The surface that this nanobody covered at the outset was mostly one face of a helix near the N-terminus of the target, a bacterial DUF559 domain-containing protein, together with the loop leading into it and a patch on a more distant helix. The structures and binding effects described here were all predicted by computer, and none was measured.

Target sequence: MRYRRIRGTTPEIEAAARRLRANLTPAEATLWEALKGKQLDGFKFRCQHPVEQFILDFYCPSYKLVVEIDGEIHRDRQEYDQARTEKLETLGYRVIRFSNDEVIHNLGDVLERIRAQLRSP

Starting nanobody sequence: QVQLVESGGGLVQPGGSLRLSCAASGSTFSVYSYGWYRQAPGEQRESVASMFNDGVTLYADSVKGRFTISRDNAKNTVALQMNSLKPEDTAVYYCHAFDIANRIFTYYWGQGTQVTVSS

This is the structural model for those sequences.
Amino acid sequence: MRYRRIRGTTPEIEAAARRLRANLTPAEATLWEALKGKQLDGFKFRCQHPVEQFILDFYCPSYKLVVEIDGEIHRDRQEYDQARTEKLETLGYRVIRFSNDEVIHNLGDVLERIRAQLRSP
Amino acid sequence: QVQLVESGGGLVQPGGSLRLSCAASGSTFSVYSYGWYRQAPGEQRESVASMFNDGVTLYADSVKGRFTISRDNAKNTVALQMNSLKPEDTAVYYCHAFDIANRIFTYYWGQGTQVTVSS
């Protein structure tokens, strides 16, 4: 109940995820166009995927790989992003992060770095 | 951090009405989204109604047309008008706040108020 682990999501998180999918940032849209439809080596990715109390930017279930695009860079955001990564890693997910600039201007490198995660056991 | 206090619960006959109120304090009220969950003995908390900070509402199918969520930004309160109450609505009702404007998705809960619908 309030003391037990919640599996699945809440209606509020599901609604938030739908709203995020309808309004991707330019970097999110750029990366999603390259990942959707199993385009990256046949692996399925999900976009704005809810897990527990989180909404993940991109998620590959086969490897429990989370790909996150960081927004504005300032101190408070870095602390939040680190705490988020630590929580997800505690739950058994692998997390790789990229900046908006990397995705927009160096997409090929971003995709190769994602591939490297998918090749790791 | 937001603090929430519910009121308005009680005993009511089937077909009756109750209005629950939730007073919020401690943080900027308009930044948060708010809602109501309920929990019957031995069951998980379930969503009843929610209102995002932009005014979009969600209702559980079991309460649509009977319950109405509203908020008063001037008074920092959220209300749940419950009409046509049924015995199945018997539960502890919890006000909650959640923040979806930041990338951290966190719930804050009140202590709950008992609603009992009994003939």

Numbering runs sequentially along each chain, without an antibody scheme. In the starting model, the target's Glu12 was ringed by hydrogen bonds from the binder's Tyr37, Ser47, Ser50 and Tyr107. In CDR2, Phe52 lay against the same helix and Asp54 formed a salt bridge with the target's Arg19, while CDR3 reached across to the target's Tyr80. Each variant carried one swap and was compared with the current lead, initially this starting design.

## S50A in CDR2

The S50A variant was about level with the start by the score, and it was not kept. The binder's Ser50 had both touched the target's Glu12 and hydrogen-bonded to it. Alanine preserved the contact but had no hydroxyl to offer, and the bond from the binder's Ser47 to Glu12 disappeared too. With other donors still around that carboxylate, these two bonds were probably dispensable.

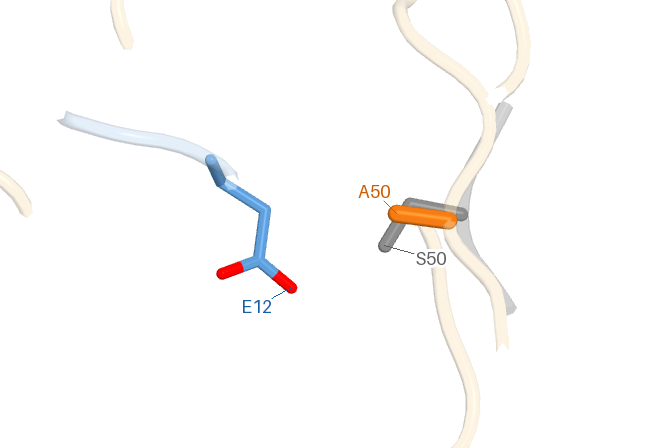
S50A beside the target's Glu12, with the old side chain in gray, the new one in orange and target residues in blue. Throughout, dashed lines are the polar contacts of just the one model drawn; the text goes by what most predictions agree on, which may be fewer bonds.

## F98I in CDR3

Swapping in isoleucine with F98I made no appreciable computed difference, so the start remained the current lead. Like the phenylalanine before it, the binder's Ile98 rested against the target's Glu12, although the binder's Phe105 lost its own contact there. An aromatic ring was apparently unnecessary at 98, where a branched hydrocarbon served about as well.

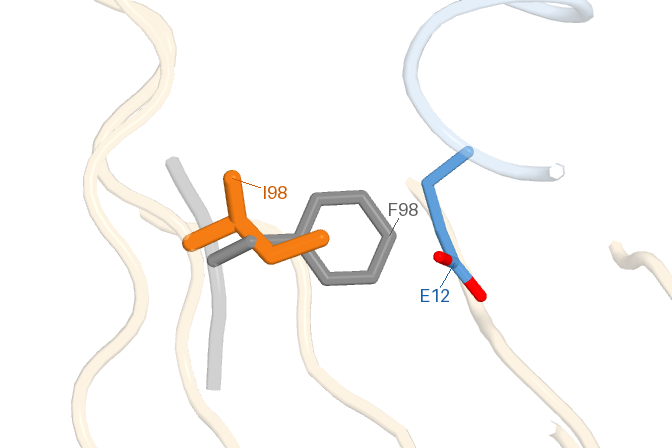
F98I next to the target's Glu12.

## F105Y in CDR3

F105Y was computed to be unfavorable and was dropped. The binder's Phe105 had nestled against Glu12, Ile13 and Ala16 on the target helix. With tyrosine, the complex could not be placed reliably, so there were no trustworthy new contacts to compare. One possibility is that the added hydroxyl made the side chain too long and too polar for this largely nonpolar spot.

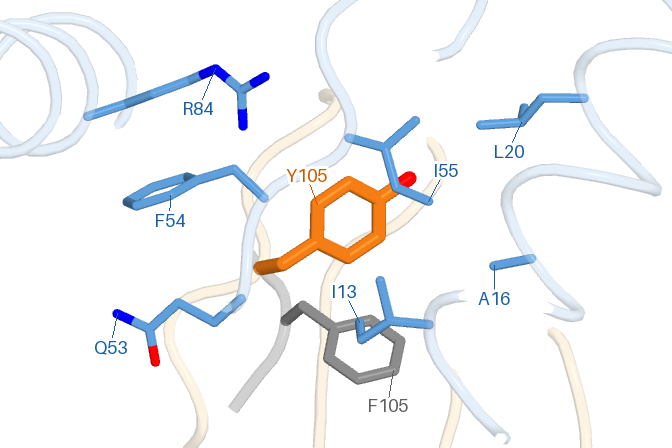
F105Y among the target's Ile13, Ala16, Leu20, Gln53, Phe54 and Ile55.

## F105I in CDR3

The F105I variant was superior by the score and became the current lead. The binder's Ile105 still touched the target's Glu12 and Ile13, but exchanged Ala16 for Gln53, with which it formed a backbone-to-backbone hydrogen bond. Elsewhere in the binder, Ile104 gained contact with Gln53 and Tyr107 with Glu12, while Ser47 lost its bond to Glu12.

The smaller side chain may have let CDR3 settle against the edge of the target strand holding Phe54 and Ile55. Beta-branched residues such as isoleucine also tend to favor the extended backbone needed for that kind of pairing.

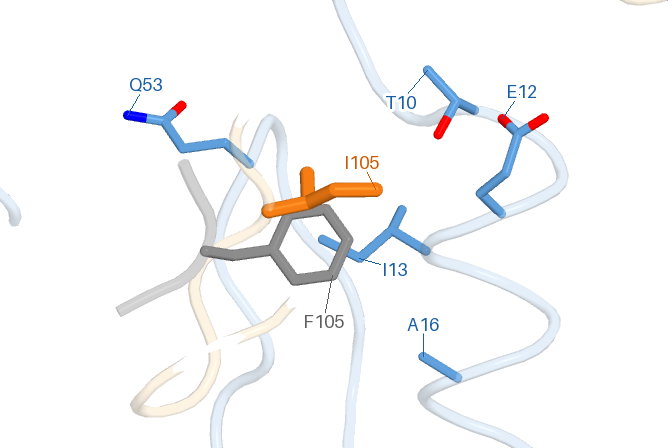
F105I with the target's Thr10, Glu12, Ile13, Ala16 and Gln53.

## R103E in CDR3

Reversing a charge with R103E gave a variant inferior to the current lead by the score. In that lead, the binder's Arg103 paired its backbone with the target's Ile55 and formed salt bridges with Asp57 and Glu68, though it also lay near the target's Arg77, Arg84 and Arg97.

Glutamate kept the backbone pairing and gained a salt bridge with Arg84, but it brought a negative charge close to the target's Glu28, Asp57 and Glu68. In this mixed neighborhood, the acids seemed to matter more than the arginines. Arg103 stayed.

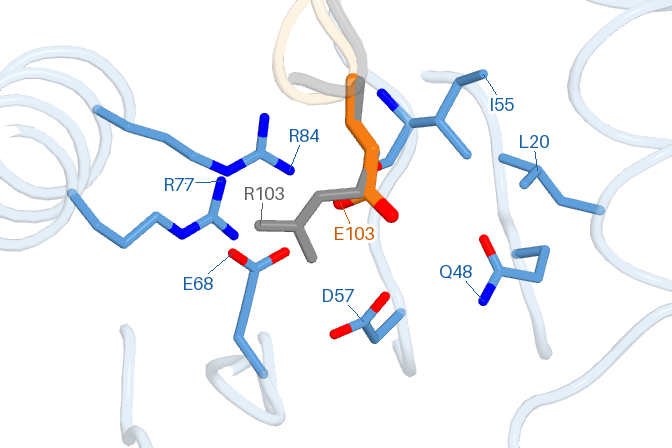
R103E near the target's Ile55, Asp57, Glu68, Arg77 and Arg84.

## N102S in CDR3

N102S was computed to be strongly unfavorable and was discarded. The binder's Asn102 had leaned on the target's Tyr80 and made backbone hydrogen bonds to Tyr80 and Arg84. Serine retained the Tyr80 contact but neither bond. The binder's Ile104 picked up a contact with Arg84, while its Arg103 stopped packing against the target's Ile55 and its Leu58 against Pro11.

Since a side-chain swap removed backbone bonds and disturbed the neighbors, asparagine may have been helping to hold the shape of the loop.

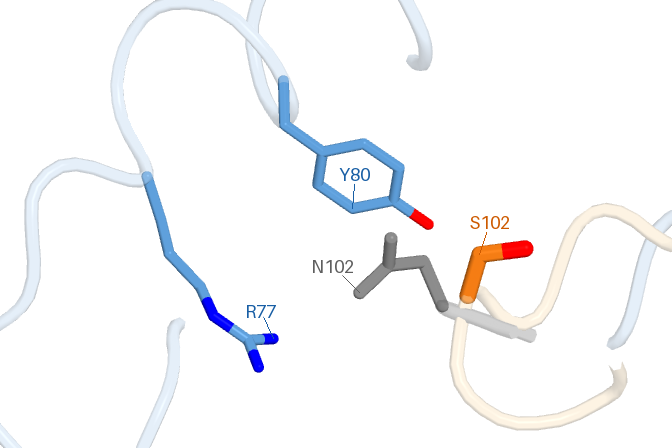
N102S beside the target's Arg77 and Tyr80.

## Y107W in CDR3

By the score, Y107W was inferior, and tyrosine was retained. The binder's Tyr107 had covered the target's Ile6, Thr10 and Glu12 and hydrogen-bonded to the latter two. Tryptophan covered the same three residues but made neither bond. The binder's Ile105 also lost touch with Glu12, and the return of the bond from Ser47 did not make up the difference. This suggested that the tyrosine hydroxyl supplied something that ring area could not.

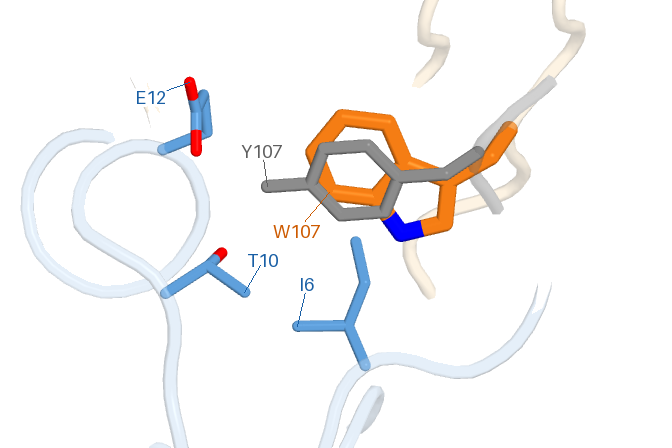
Y107W against the target's Ile6, Thr10 and Glu12.

## R103D in CDR3

The R103D variant was far inferior by the score and went no further. The binder's Asp103 still paired with the target's Ile55, but arginine's salt bridges with Asp57 and Glu68 were gone, as was the backbone bond to Arg84. A distant new contact between the binder's Gln111 and the target's Met1 brought no rescue.

Like glutamate, aspartate placed a negative charge near Asp57. Unlike glutamate, it formed no compensating salt bridge with Arg84, which may account for the larger penalty.

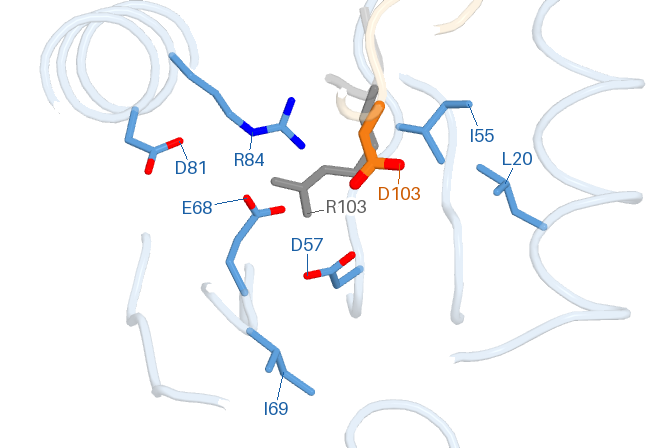
R103D with the target's Ile55, Asp57, Glu68, Asp81 and Arg84.

## N102D in CDR3

With N102D the score was essentially unchanged, and the current lead kept its asparagine. The binder's Asp102 preserved the packing and backbone bond with the target's Tyr80, lost the bond to Arg84, and added a salt bridge with Arg77. Aspartate is nearly the same shape as asparagine, so it plausibly supported the loop in a way serine could not. The new ion pair brought no net predicted gain.

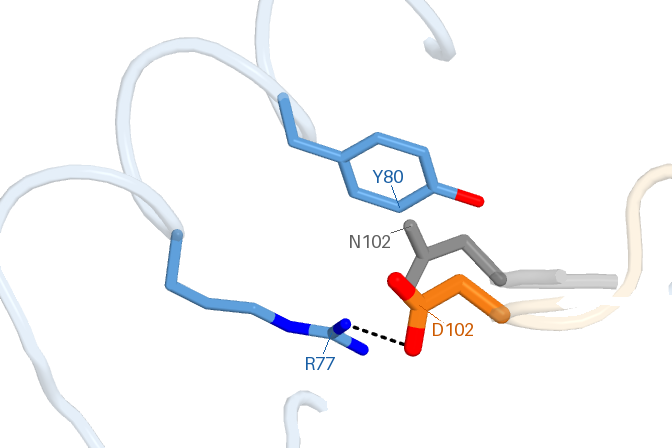
N102D facing the target's Arg77 and Tyr80.

## I104F in CDR3

I104F was computed to be favorable, and this variant, which also carried F105I, took over as the current lead. The binder's Phe104 touched the same target residues as isoleucine had, Gln53 and Phe54, while the neighboring Ile105 gained a further backbone hydrogen bond to Gln53. The flat ring may have fitted that surface more closely and steadied the adjacent backbone, since the improvement came without any new packing partner.

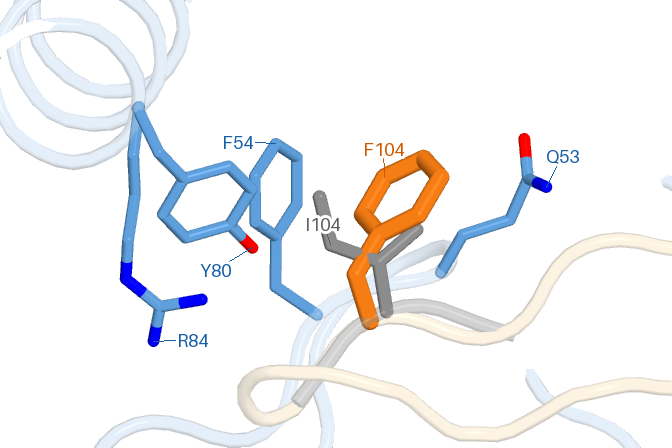
I104F near the target's Gln53, Phe54, Tyr80 and Arg84.

## R103D alongside Phe104

Tried on the updated lead, R103D was computed to be highly unfavorable and was rejected. The binder's aspartate kept the backbone bonds to the target's Ile55 and, this time, Arg84. It lost arginine's contact with Leu20 and the salt bridges with Asp57 and Glu68, and the binder's Tyr107 no longer packed against Glu12.

Because the penalty was large even with both backbone bonds intact, the side chain was the likelier cause: a short acid near Asp57 had replaced a long, complementary base.

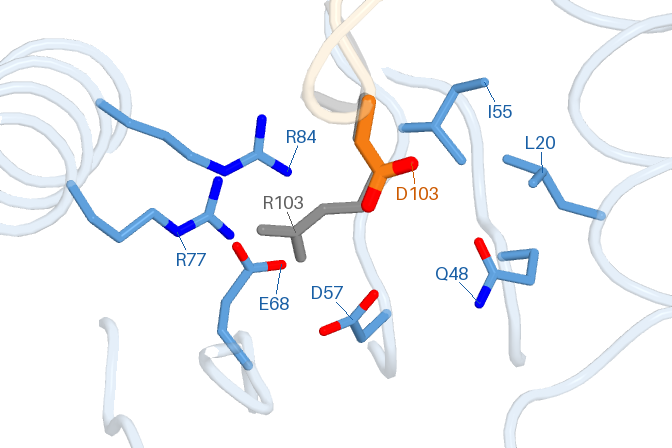
R103D amid the target's Leu20, Ile55, Asp57, Glu68, Arg77 and Arg84.

## Y107M in CDR3

Y107M proved inferior by the score, leaving the current lead in place. The binder's Met107 only grazed the target's Ile6 and Glu12 and made neither of tyrosine's hydrogen bonds. The binder's His96 gained a bond to Glu12, but Ile105 lost its contact there. Methionine and tryptophan differed greatly in how much surface they covered, yet both gave up the bonds to Thr10 and Glu12, again pointing to the hydroxyl.

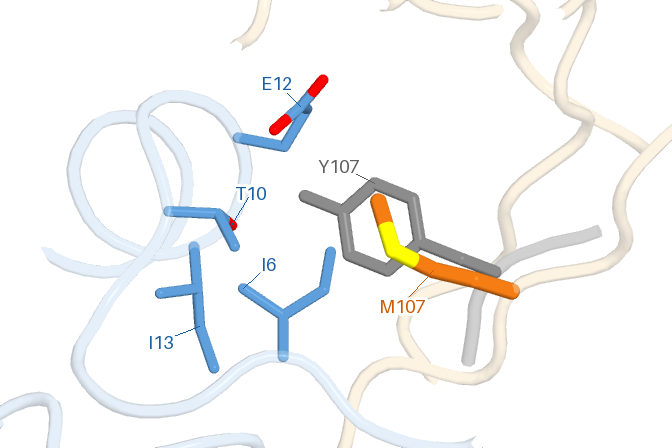
Y107M with the target's Ile6, Thr10, Glu12 and Ile13.

## F104W in CDR3

Enlarging the ring with F104W was computed to be unfavorable, so phenylalanine stayed. The binder's Trp104 kept the contacts with the target's Gln53 and Phe54 and extended to Tyr80, Ala83 and Arg84. Meanwhile, the binder's Ile105 lost its contact with Glu12 and the extra bond to Gln53 that had arrived with Phe104. The bulkier indole probably nudged its neighbor out of position, at a cost that the added contacts did not repay.

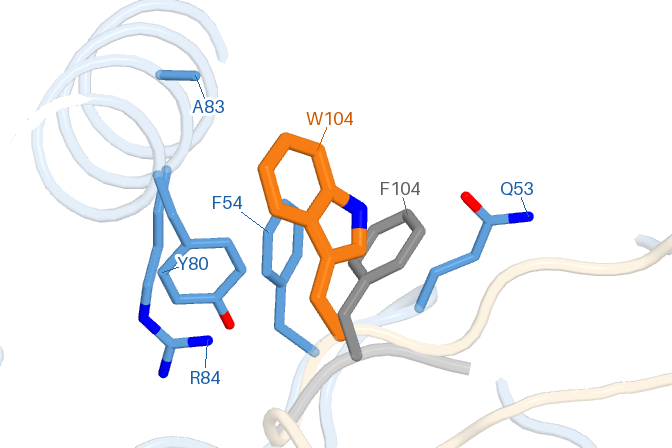
F104W among the target's Gln53, Phe54, Tyr80, Ala83 and Arg84.

## N102D alongside Phe104

On this background, N102D came out roughly even by the score and was not carried forward. The binder's Asn102 already hydrogen-bonded to the target's Arg77 here, and aspartate turned that into a salt bridge while preserving the interactions with Tyr80 and Arg84. A charged group costs more to strip of water than an amide does, which may have offset the stronger attraction.

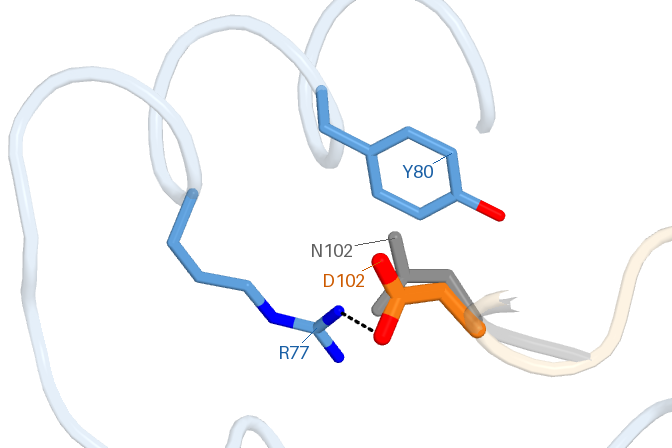
N102D next to the target's Arg77 and Tyr80.

## F98E in CDR3

The F98E variant was inferior by a wide margin in the score and was set aside. The binder's Phe98 had rested on the target's Glu12, whereas the glutamate variant yielded no dependable binding pose. Repulsion between two carboxylates in a sheltered spot is a reasonable guess. It would also fit the earlier tolerance of isoleucine, which kept the position nonpolar.

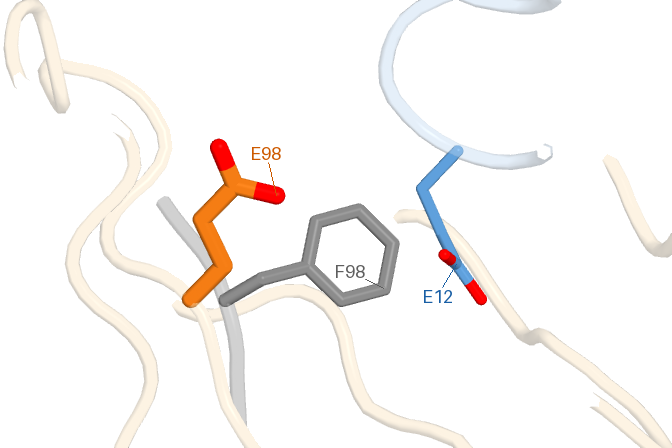
F98E near the target's Glu12, with the variant laid onto the earlier design's pose.

## H96N at the base of CDR3

H96N was superior by the score, making this variant the current lead. The binder's His96 had only brushed the target's Glu12, and Asn96 made no consistent contact with the target at all. The binder's Tyr107 also stopped packing against Glu12, though it kept its hydrogen bond. The contacts did not explain the gain, which may have been an indirect effect on the loop.

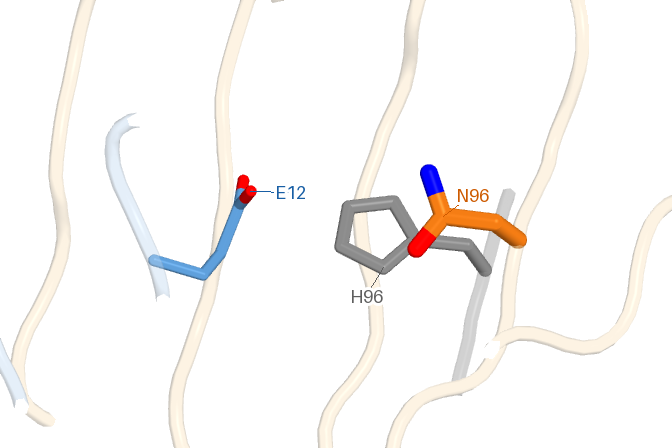
H96N and the target's Glu12.

## R103L in CDR3

Removing the charge with R103L was computed to be unfavorable, and arginine was kept. The binder's Leu103 maintained the backbone bonds to the target's Ile55 and Arg84 and packed against both, but it lost the contact and salt bridge with Asp57. Leucine introduced no repulsion and still fell short, which suggested that the positive charge was useful in its own right.

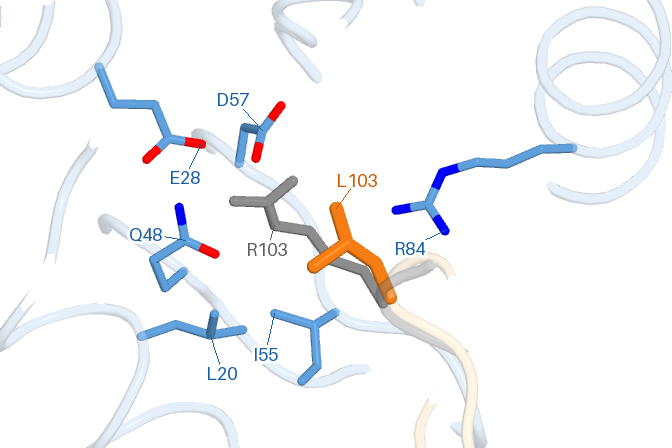
R103L with the target's Leu20, Ile55, Asp57 and Arg84.

## What the predictions favor

The best design overall carried H96N/I104F/F105I. It was far superior to the start by the score, and its interface was predicted with confidence.

Final nanobody sequence: QVQLVESGGGLVQPGGSLRLSCAASGSTFSVYSYGWYRQAPGEQRESVASMFNDGVTLYADSVKGRFTISRDNAKNTVALQMNSLKPEDTAVYYCNAFDIANRFITYYWGQGTQVTVSS

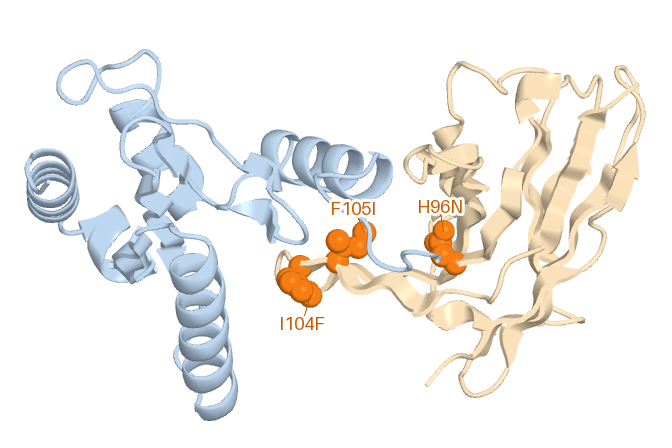
The whole final complex, with the target in pale blue, the binder in pale orange and the side chains that differ from the start as orange spheres.

For this target, the predictions favor a CDR3 that pairs its backbone with the target's Gln53 and Ile55. On the binder, that meant arginine at 103 to meet the target's Asp57, phenylalanine at 104 against Gln53 and Phe54, and a compact isoleucine at 105 beside Ile13. Asparagine and aspartate served equally at 102, against the target's Tyr80, and asparagine was preferred to histidine at 96 for reasons that remained unclear.

Around the target's Glu12, they favor tyrosine at binder position 107, bonding to both Thr10 and Glu12, and a nonpolar side chain at 98, while the hydroxyl at 50 was optional. The binder's Tyr37, Phe52, Asp54 and Trp109 also lined the final interface but were never varied.

The choices predicted to weaken binding were acids at 98 or 103, leucine at 103, serine at 102, tryptophan at 104, an aromatic ring in place of isoleucine at 105, and replacements at 107 that gave up tyrosine's hydrogen bonds.